The target is ribonuclease Z from Flavobacteriia, possibly just one domain of it. Its binding site comprises an acidic C-terminal helix, a short strand and nearby loops and helices.

Target sequence: MISEQHDNYTLLKDEKDDIQDFASFLSRIYDQFKGKNLIVDLLKYEEASLMDLISFLELSNKHRATKQSFVLVNTALSRDEIPDELLVVPTVHEATDVISMEDMERELGF

Starting binder, a helical miniprotein of 88 residues: MDEEKKKKKKEFYENLSPESVARFLLRKLRNSPKNEGYAIVIRIIFFFADYSSEKLKEILEELKKEGASSEIIEILKKILEEVLKKKQ

Predicted complex (target, then binder):
């Protein structure tokens, strides 16, 4: 797994070819990412299924409960196919914008 | 708010993509009961109006393009009109 540190988020990329193994691996090592907004870059998985993306849902819920953003980046499915609880955007740039807006919301007390 | 903090917030809001903001607002409308969703969106739009009326125009156009309801579009247009009137 590749981890890139930025001022207000950490970008995570898979080094292998199995998206559900990546979700499991990230869950095992999750404690080191507490306190950081997370972008999980899944762009290489152009054929990802709904079940593949849902494999991140439990970790997303856990991370968001700590008032941190958790954003998947993938283009395989349309927004209508993905449950509302899981935030999936088509580019890393949009993921950074979403994190910025969620940080603003938390600052404003929404 | 001091001048440095105000300048950083203005640069922050100006750097946001209108497409990203529009999709974020539509997600809030989808994920909240109607009245609560409207209140959240309106508060966010007032923050954008404080920092960039040009960005607010772009966000409104993207909301129309993405299929936001005519009801919320009319509310946001009234906010934009008030912001532009104050800048005259």

Every structure and binding outcome described here is computed, not measured. Each variant is compared with the parent sequence, meaning the best design so far.

The first variant, R23L, replaces a binder arginine that forms a salt bridge with target E94 and lies near target R79. It is expected to reduce affinity sharply. No reliable binding mode emerges, probably because leucine cannot pair with the glutamate.

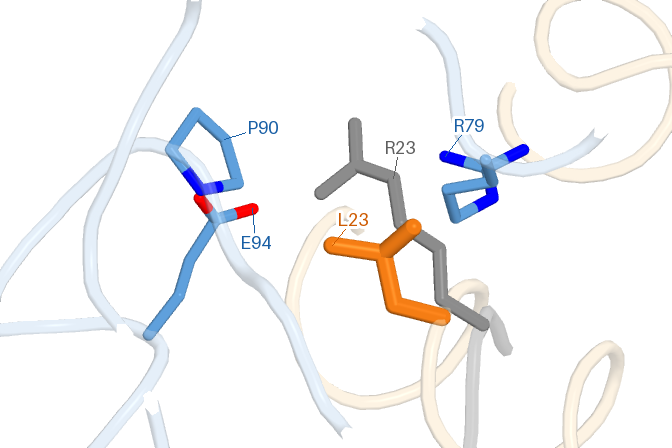
R23L beside target R79, P90 and E94, with the old side chain gray, the new one orange and target residues blue. These views use one predicted model apiece and draw its polar contacts as dashes; the text goes by what most predictions agree on, which may be fewer bonds.

I44F changes a residue on the binder's third helix that rests against target M104 and F110. This replacement is predicted to be advantageous and enters the parent sequence. Phenylalanine keeps both contacts and adds target M101 and E105, likely filling this largely nonpolar patch more completely.

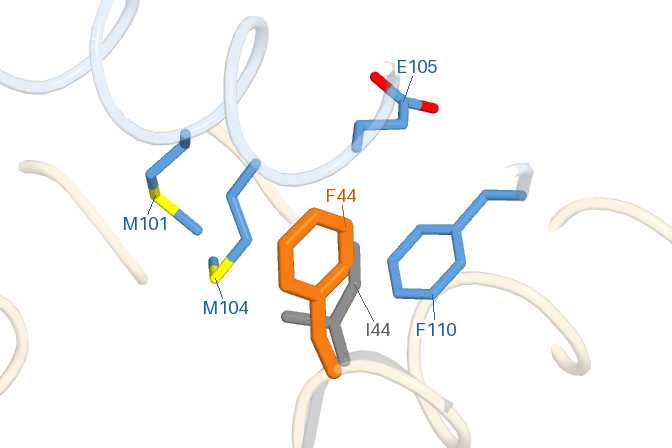
I44F with target M101, M104, E105 and F110.

Next come E14G, R27Y and I40L together. Binder E14 has no lasting target contact, R27 touches target L87 and hydrogen-bonds to the D84 backbone, and I40 grazes target E105 and F110. The set is expected to reduce affinity. Y27 gains hydrogen bonds to target R64 and the E85 backbone, and L40 sits closer, but binder S17 loses its bond to target D97. Glycine may loosen the first helix, though no edit is isolated.

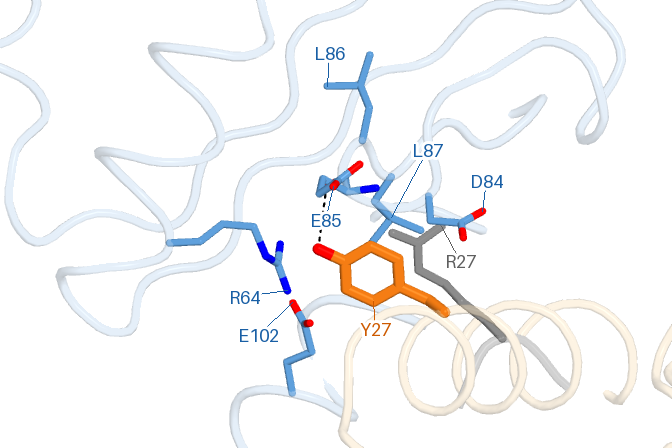
R27Y with target R64, D84, E85, L86, L87 and E102.

Y13F removes a hydroxyl from a binder residue with no steady target contact in this parent. It is predicted to be tolerated, with affinity about unchanged. Phenylalanine finds no partner either, and the parent stays.

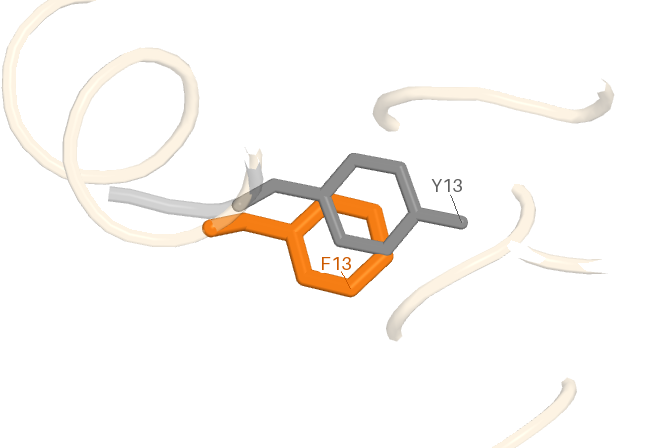
Y13F, with no target residue near enough to draw.

Another variant combines L16N, N31Y and F44V. Binder L16 lies against target D97 and M101, N31 against target D84, and F44 against the patch around target M104. The prediction is severely damaging, with no dependable complex. Weakening two hydrophobic contacts at once could explain this, although the tyrosine may contribute.

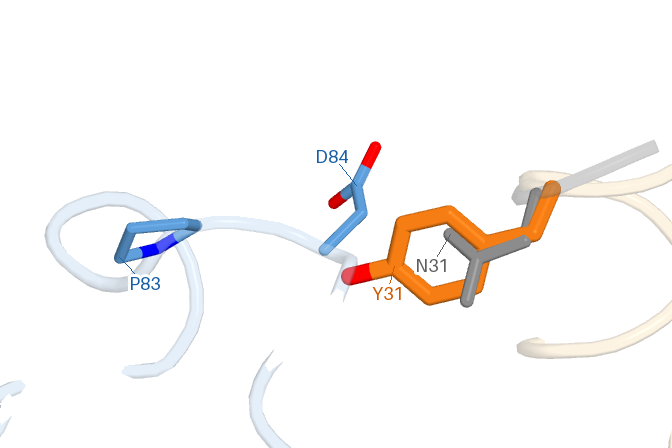
N31Y overlaid on the parent's pose, near target P83 and D84.

F24R replaces a binder ring that covers target M101 and E102. A large drop in affinity is expected, and the binder cannot be docked convincingly. Although acidic residues are nearby, this spot apparently needs nonpolar bulk more than a positive charge.

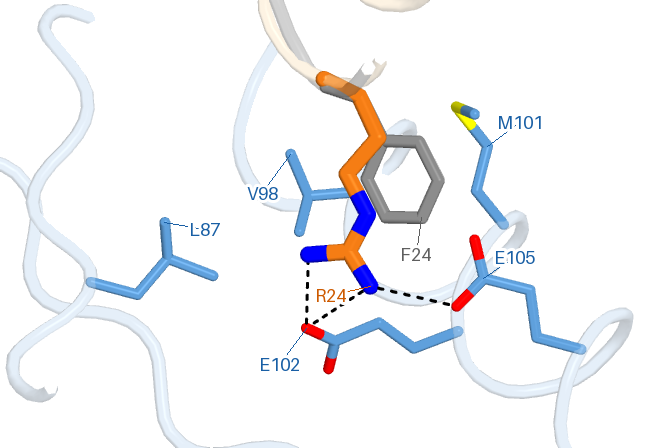
F24R with target L87, V98, M101, E102 and E105.

L16R, R27T and R30K alter the binder's contacts with target D97 and M101, D84 and L87, and R79, respectively. Together they are predicted to be highly damaging. The model settles on no clear pose; placing a charge against the methionine is one possible cause among the three changes.

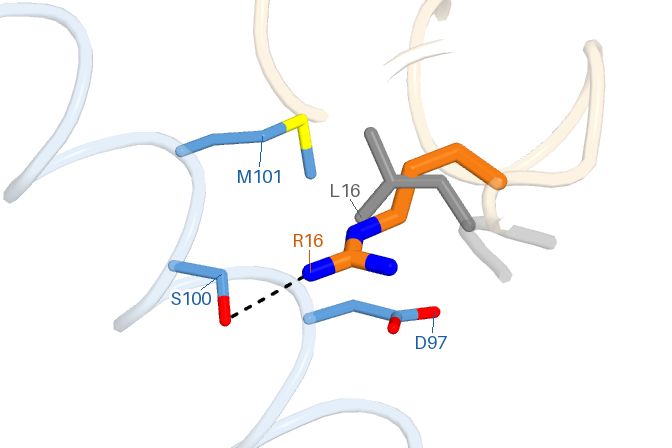
L16R with target D97, S100 and M101.

R43E reverses the charge of a binder residue leaning on target F110. This is expected to reduce affinity. Glutamate still touches F110, so the contacts do not explain the loss; repulsion from the acidic end of the target might.

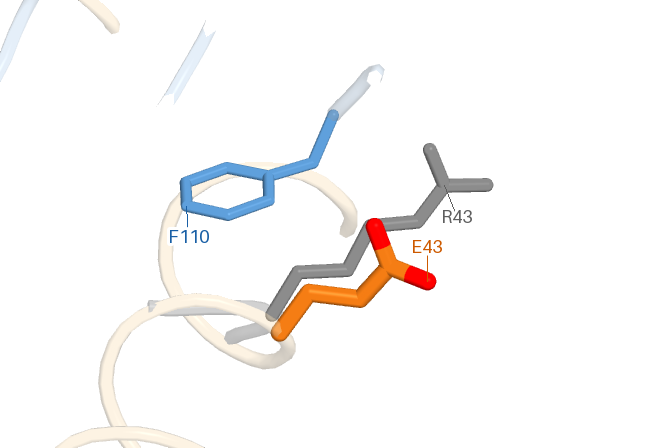
R43E beside target F110.

R27Y now appears with F47L and S52A. Binder R27 meets target D84 and L87, F47 meets target M104 and L108, and S52 has no regular partner. The combination is expected to enhance affinity greatly, and all three join the parent sequence. Y27 again bonds to target R64 and the E85 backbone, while L47 only skims target L108 and F110 and A52 makes no contact. Binder R23 also gains target P90, and F24 gains target V98. Tyrosine plausibly suits a neighboring arginine, but its two appearances have opposite outcomes, so the accompanying edits matter.

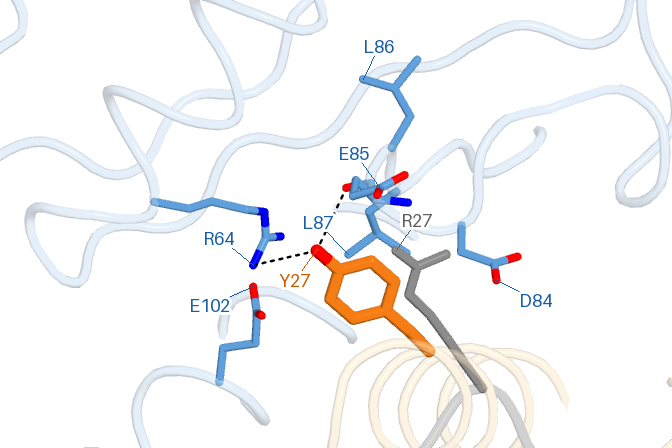
R27Y with target R64, D84, E85, L86, L87 and E102.

S17E changes a binder loop residue with a backbone hydrogen bond to target D97. It is predicted to be tolerated, without clear gain, and is not kept. The bond survives, presumably because it does not depend on this side chain.

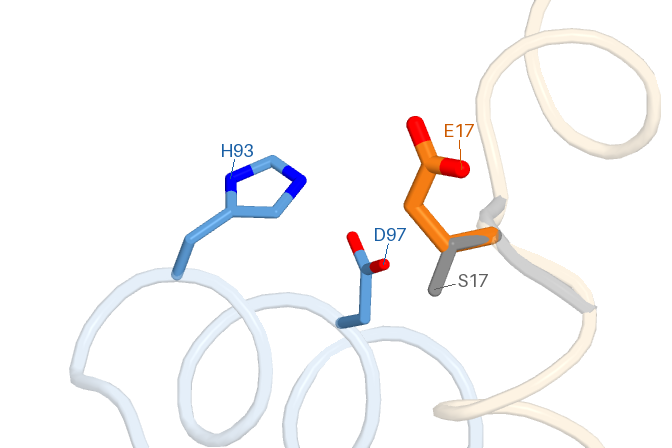
S17E near target H93 and D97.

K28A, R43M and F44N are tried together. Binder K28 forms salt bridges with target E102 and E105, R43 touches target F110, and F44 touches target M101, E105 and F110. Affinity is expected to fall. M43 adds target L108, but A28 loses both bridges and N44 only brushes target M101, losses that likely outweigh the gain.

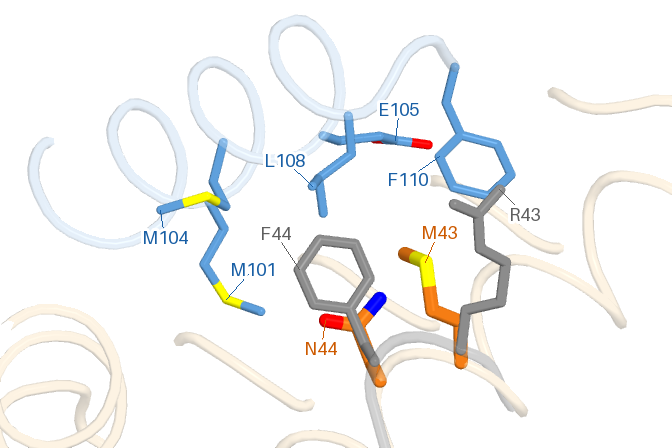
F44N and R43M with target M101, M104, E105, L108 and F110.

The next replacements are K9N, R30D and I40P. Binder K9 grazes target L108, R30 pairs with target D84 but crowds the similarly charged R79, and I40 contacts target F110. The trio is predicted to be advantageous and is carried forward. D30 forms a salt bridge with target R79, though it now sits near the acidic D84, and P40 makes no steady contact. Binder N9 and Y13 reach target M104, and F12 gains target D97 and M101, while S17 and S20 release target D97. Either the new charge pairing or the reseated first helix could be responsible.

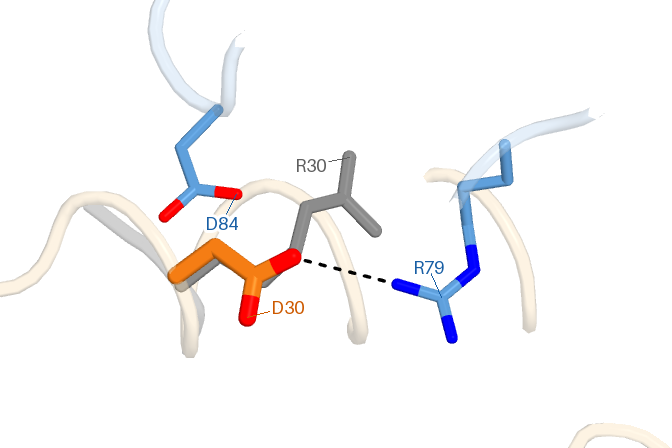
R30D with target R79 and D84.

N15G alters a residue late in the binder's first helix that has no lasting target contact. The replacement is predicted to be strongly damaging. Glycine skims target H93 and D97, and binder S17 and S20 regain target D97, but F12 loses it and S20 loses its bond to target E94. Extra backbone flexibility may disturb how this region sits.

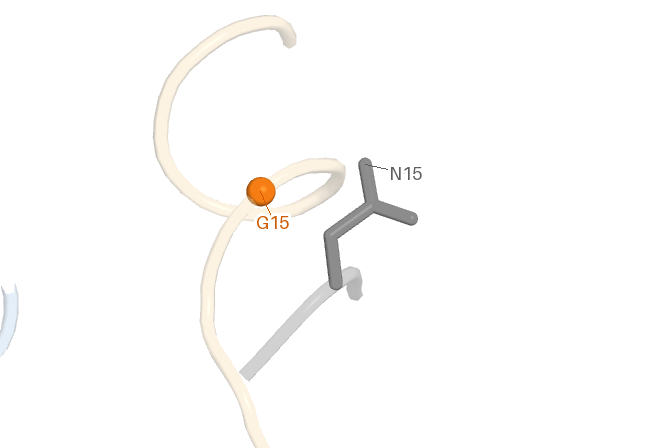
N15G, with no target residue near enough to draw.

K5G, R23D and D30I follow. Binder K5 brushes target E107, R23 lies along target V89 and P90 while pairing with E94, and D30 pairs with target R79. This variant is expected to reduce affinity substantially. The binder shifts: D23 takes over target R79 but faces the negative E94, I30 touches only target D84, and G5 touches nothing. As with R23L, losing the E94 salt bridge is a plausible cause.

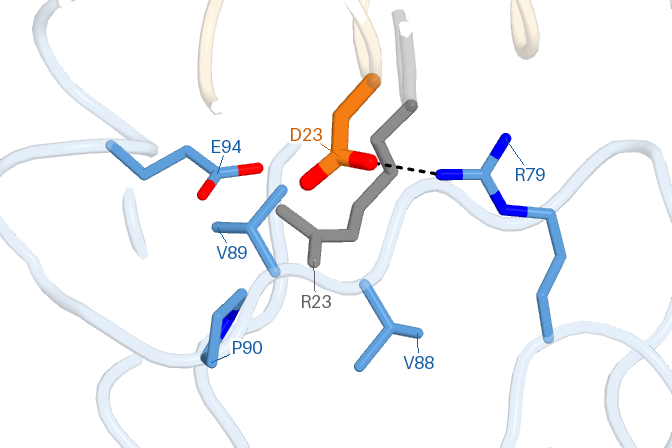
R23D with target R79, V88, V89, P90 and E94.

L16H changes only the binder leucine resting on target D97 and M101. It is predicted to be very damaging, leaving no trustworthy pose. A polar ring probably fits poorly where leucine covers the methionine.

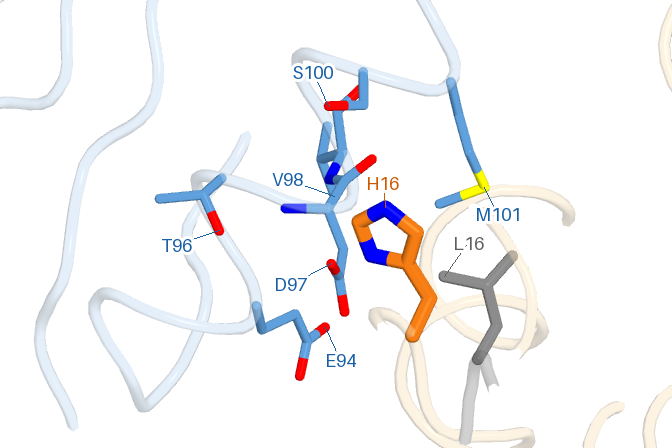
L16H overlaid on the parent's pose, near target E94, T96, D97, V98, S100 and M101.

K5R, L16M and K28Q affect the binder's light contact with target E107, its cover of target D97 and M101, and its salt bridge to target E105. A steep loss of affinity is expected. Again no reliable complex forms. Methionine is nonpolar, so leucine's branched shape may matter, but the missing lysine charge could also be responsible.

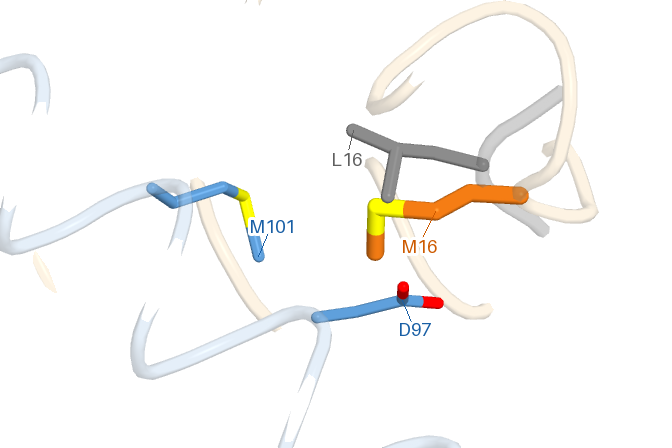
L16M overlaid on the parent's pose, near target D97 and M101.

Y27L, F44W and E66D make up another variant. Binder Y27 bonds to target R64 and E85 and lies along L86 and L87, F44 contacts target M101 and E105, and E66 grazes target R79. The result is predicted to be heavily damaging. W44 adds target M104 and a hydrogen bond to target E105, but L27 touches only target R79, D66 has no partner, and binder F12 and Y13 lose contacts. Losing the tyrosine network may outweigh anything tryptophan offers.

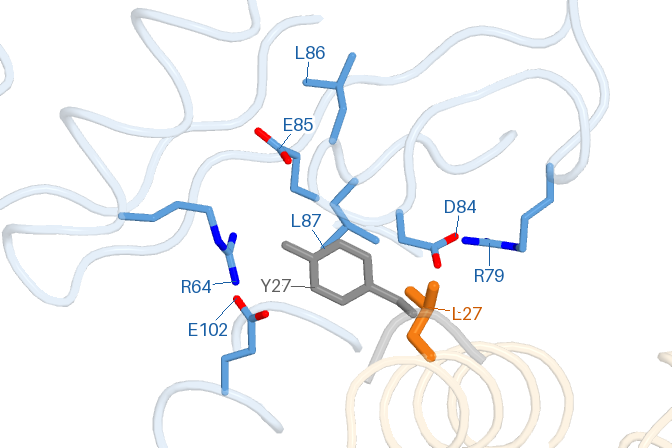
Y27L with target R64, R79, D84, E85, L86, L87 and E102.

The best design carries K9N, R27Y, R30D, I40P, I44F, F47L and S52A. It has a confidently modelled interface and is expected to bind far better than the start.

Final sequence: MDEEKKKKNKEFYENLSPESVARFLLYKLDNSPKNEGYAPVIRFIFLFADYASEKLKEILEELKKEGASSEIIEILKKILEEVLKKKQ

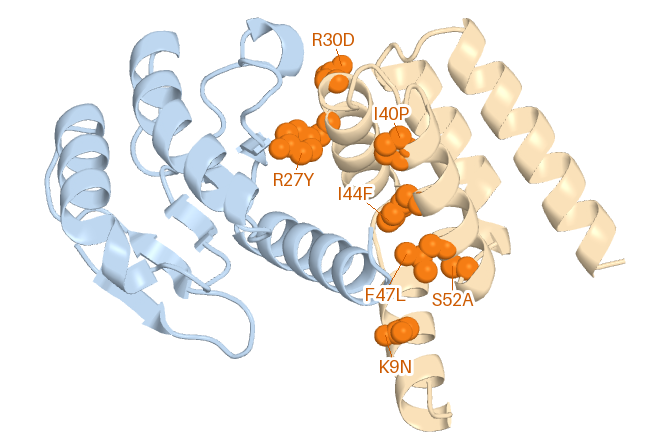
The final complex, with the target pale blue, the binder pale orange and the changed side chains as orange spheres.

The predictions favor nonpolar cover for the target helix around M101: leucine at binder position 16 and phenylalanine at 24 and 44, with binder F12 alongside. They also favor arginine at binder position 23, opposite target E94, and at 43, beside target F110. With less certainty, because these were changed only in combination, they favor binder Y27 against target R64 and E85 through L87, binder K28 opposite target E105, and binder D30 opposite target R79.

Binder positions 13 and 17 accept the replacements tried. The changes to avoid, on these predictions, are polar or charged side chains at the hydrophobic anchors, removal of the positive charge at 23, an acid at 43, and glycine in the binder's first helix, particularly at 15.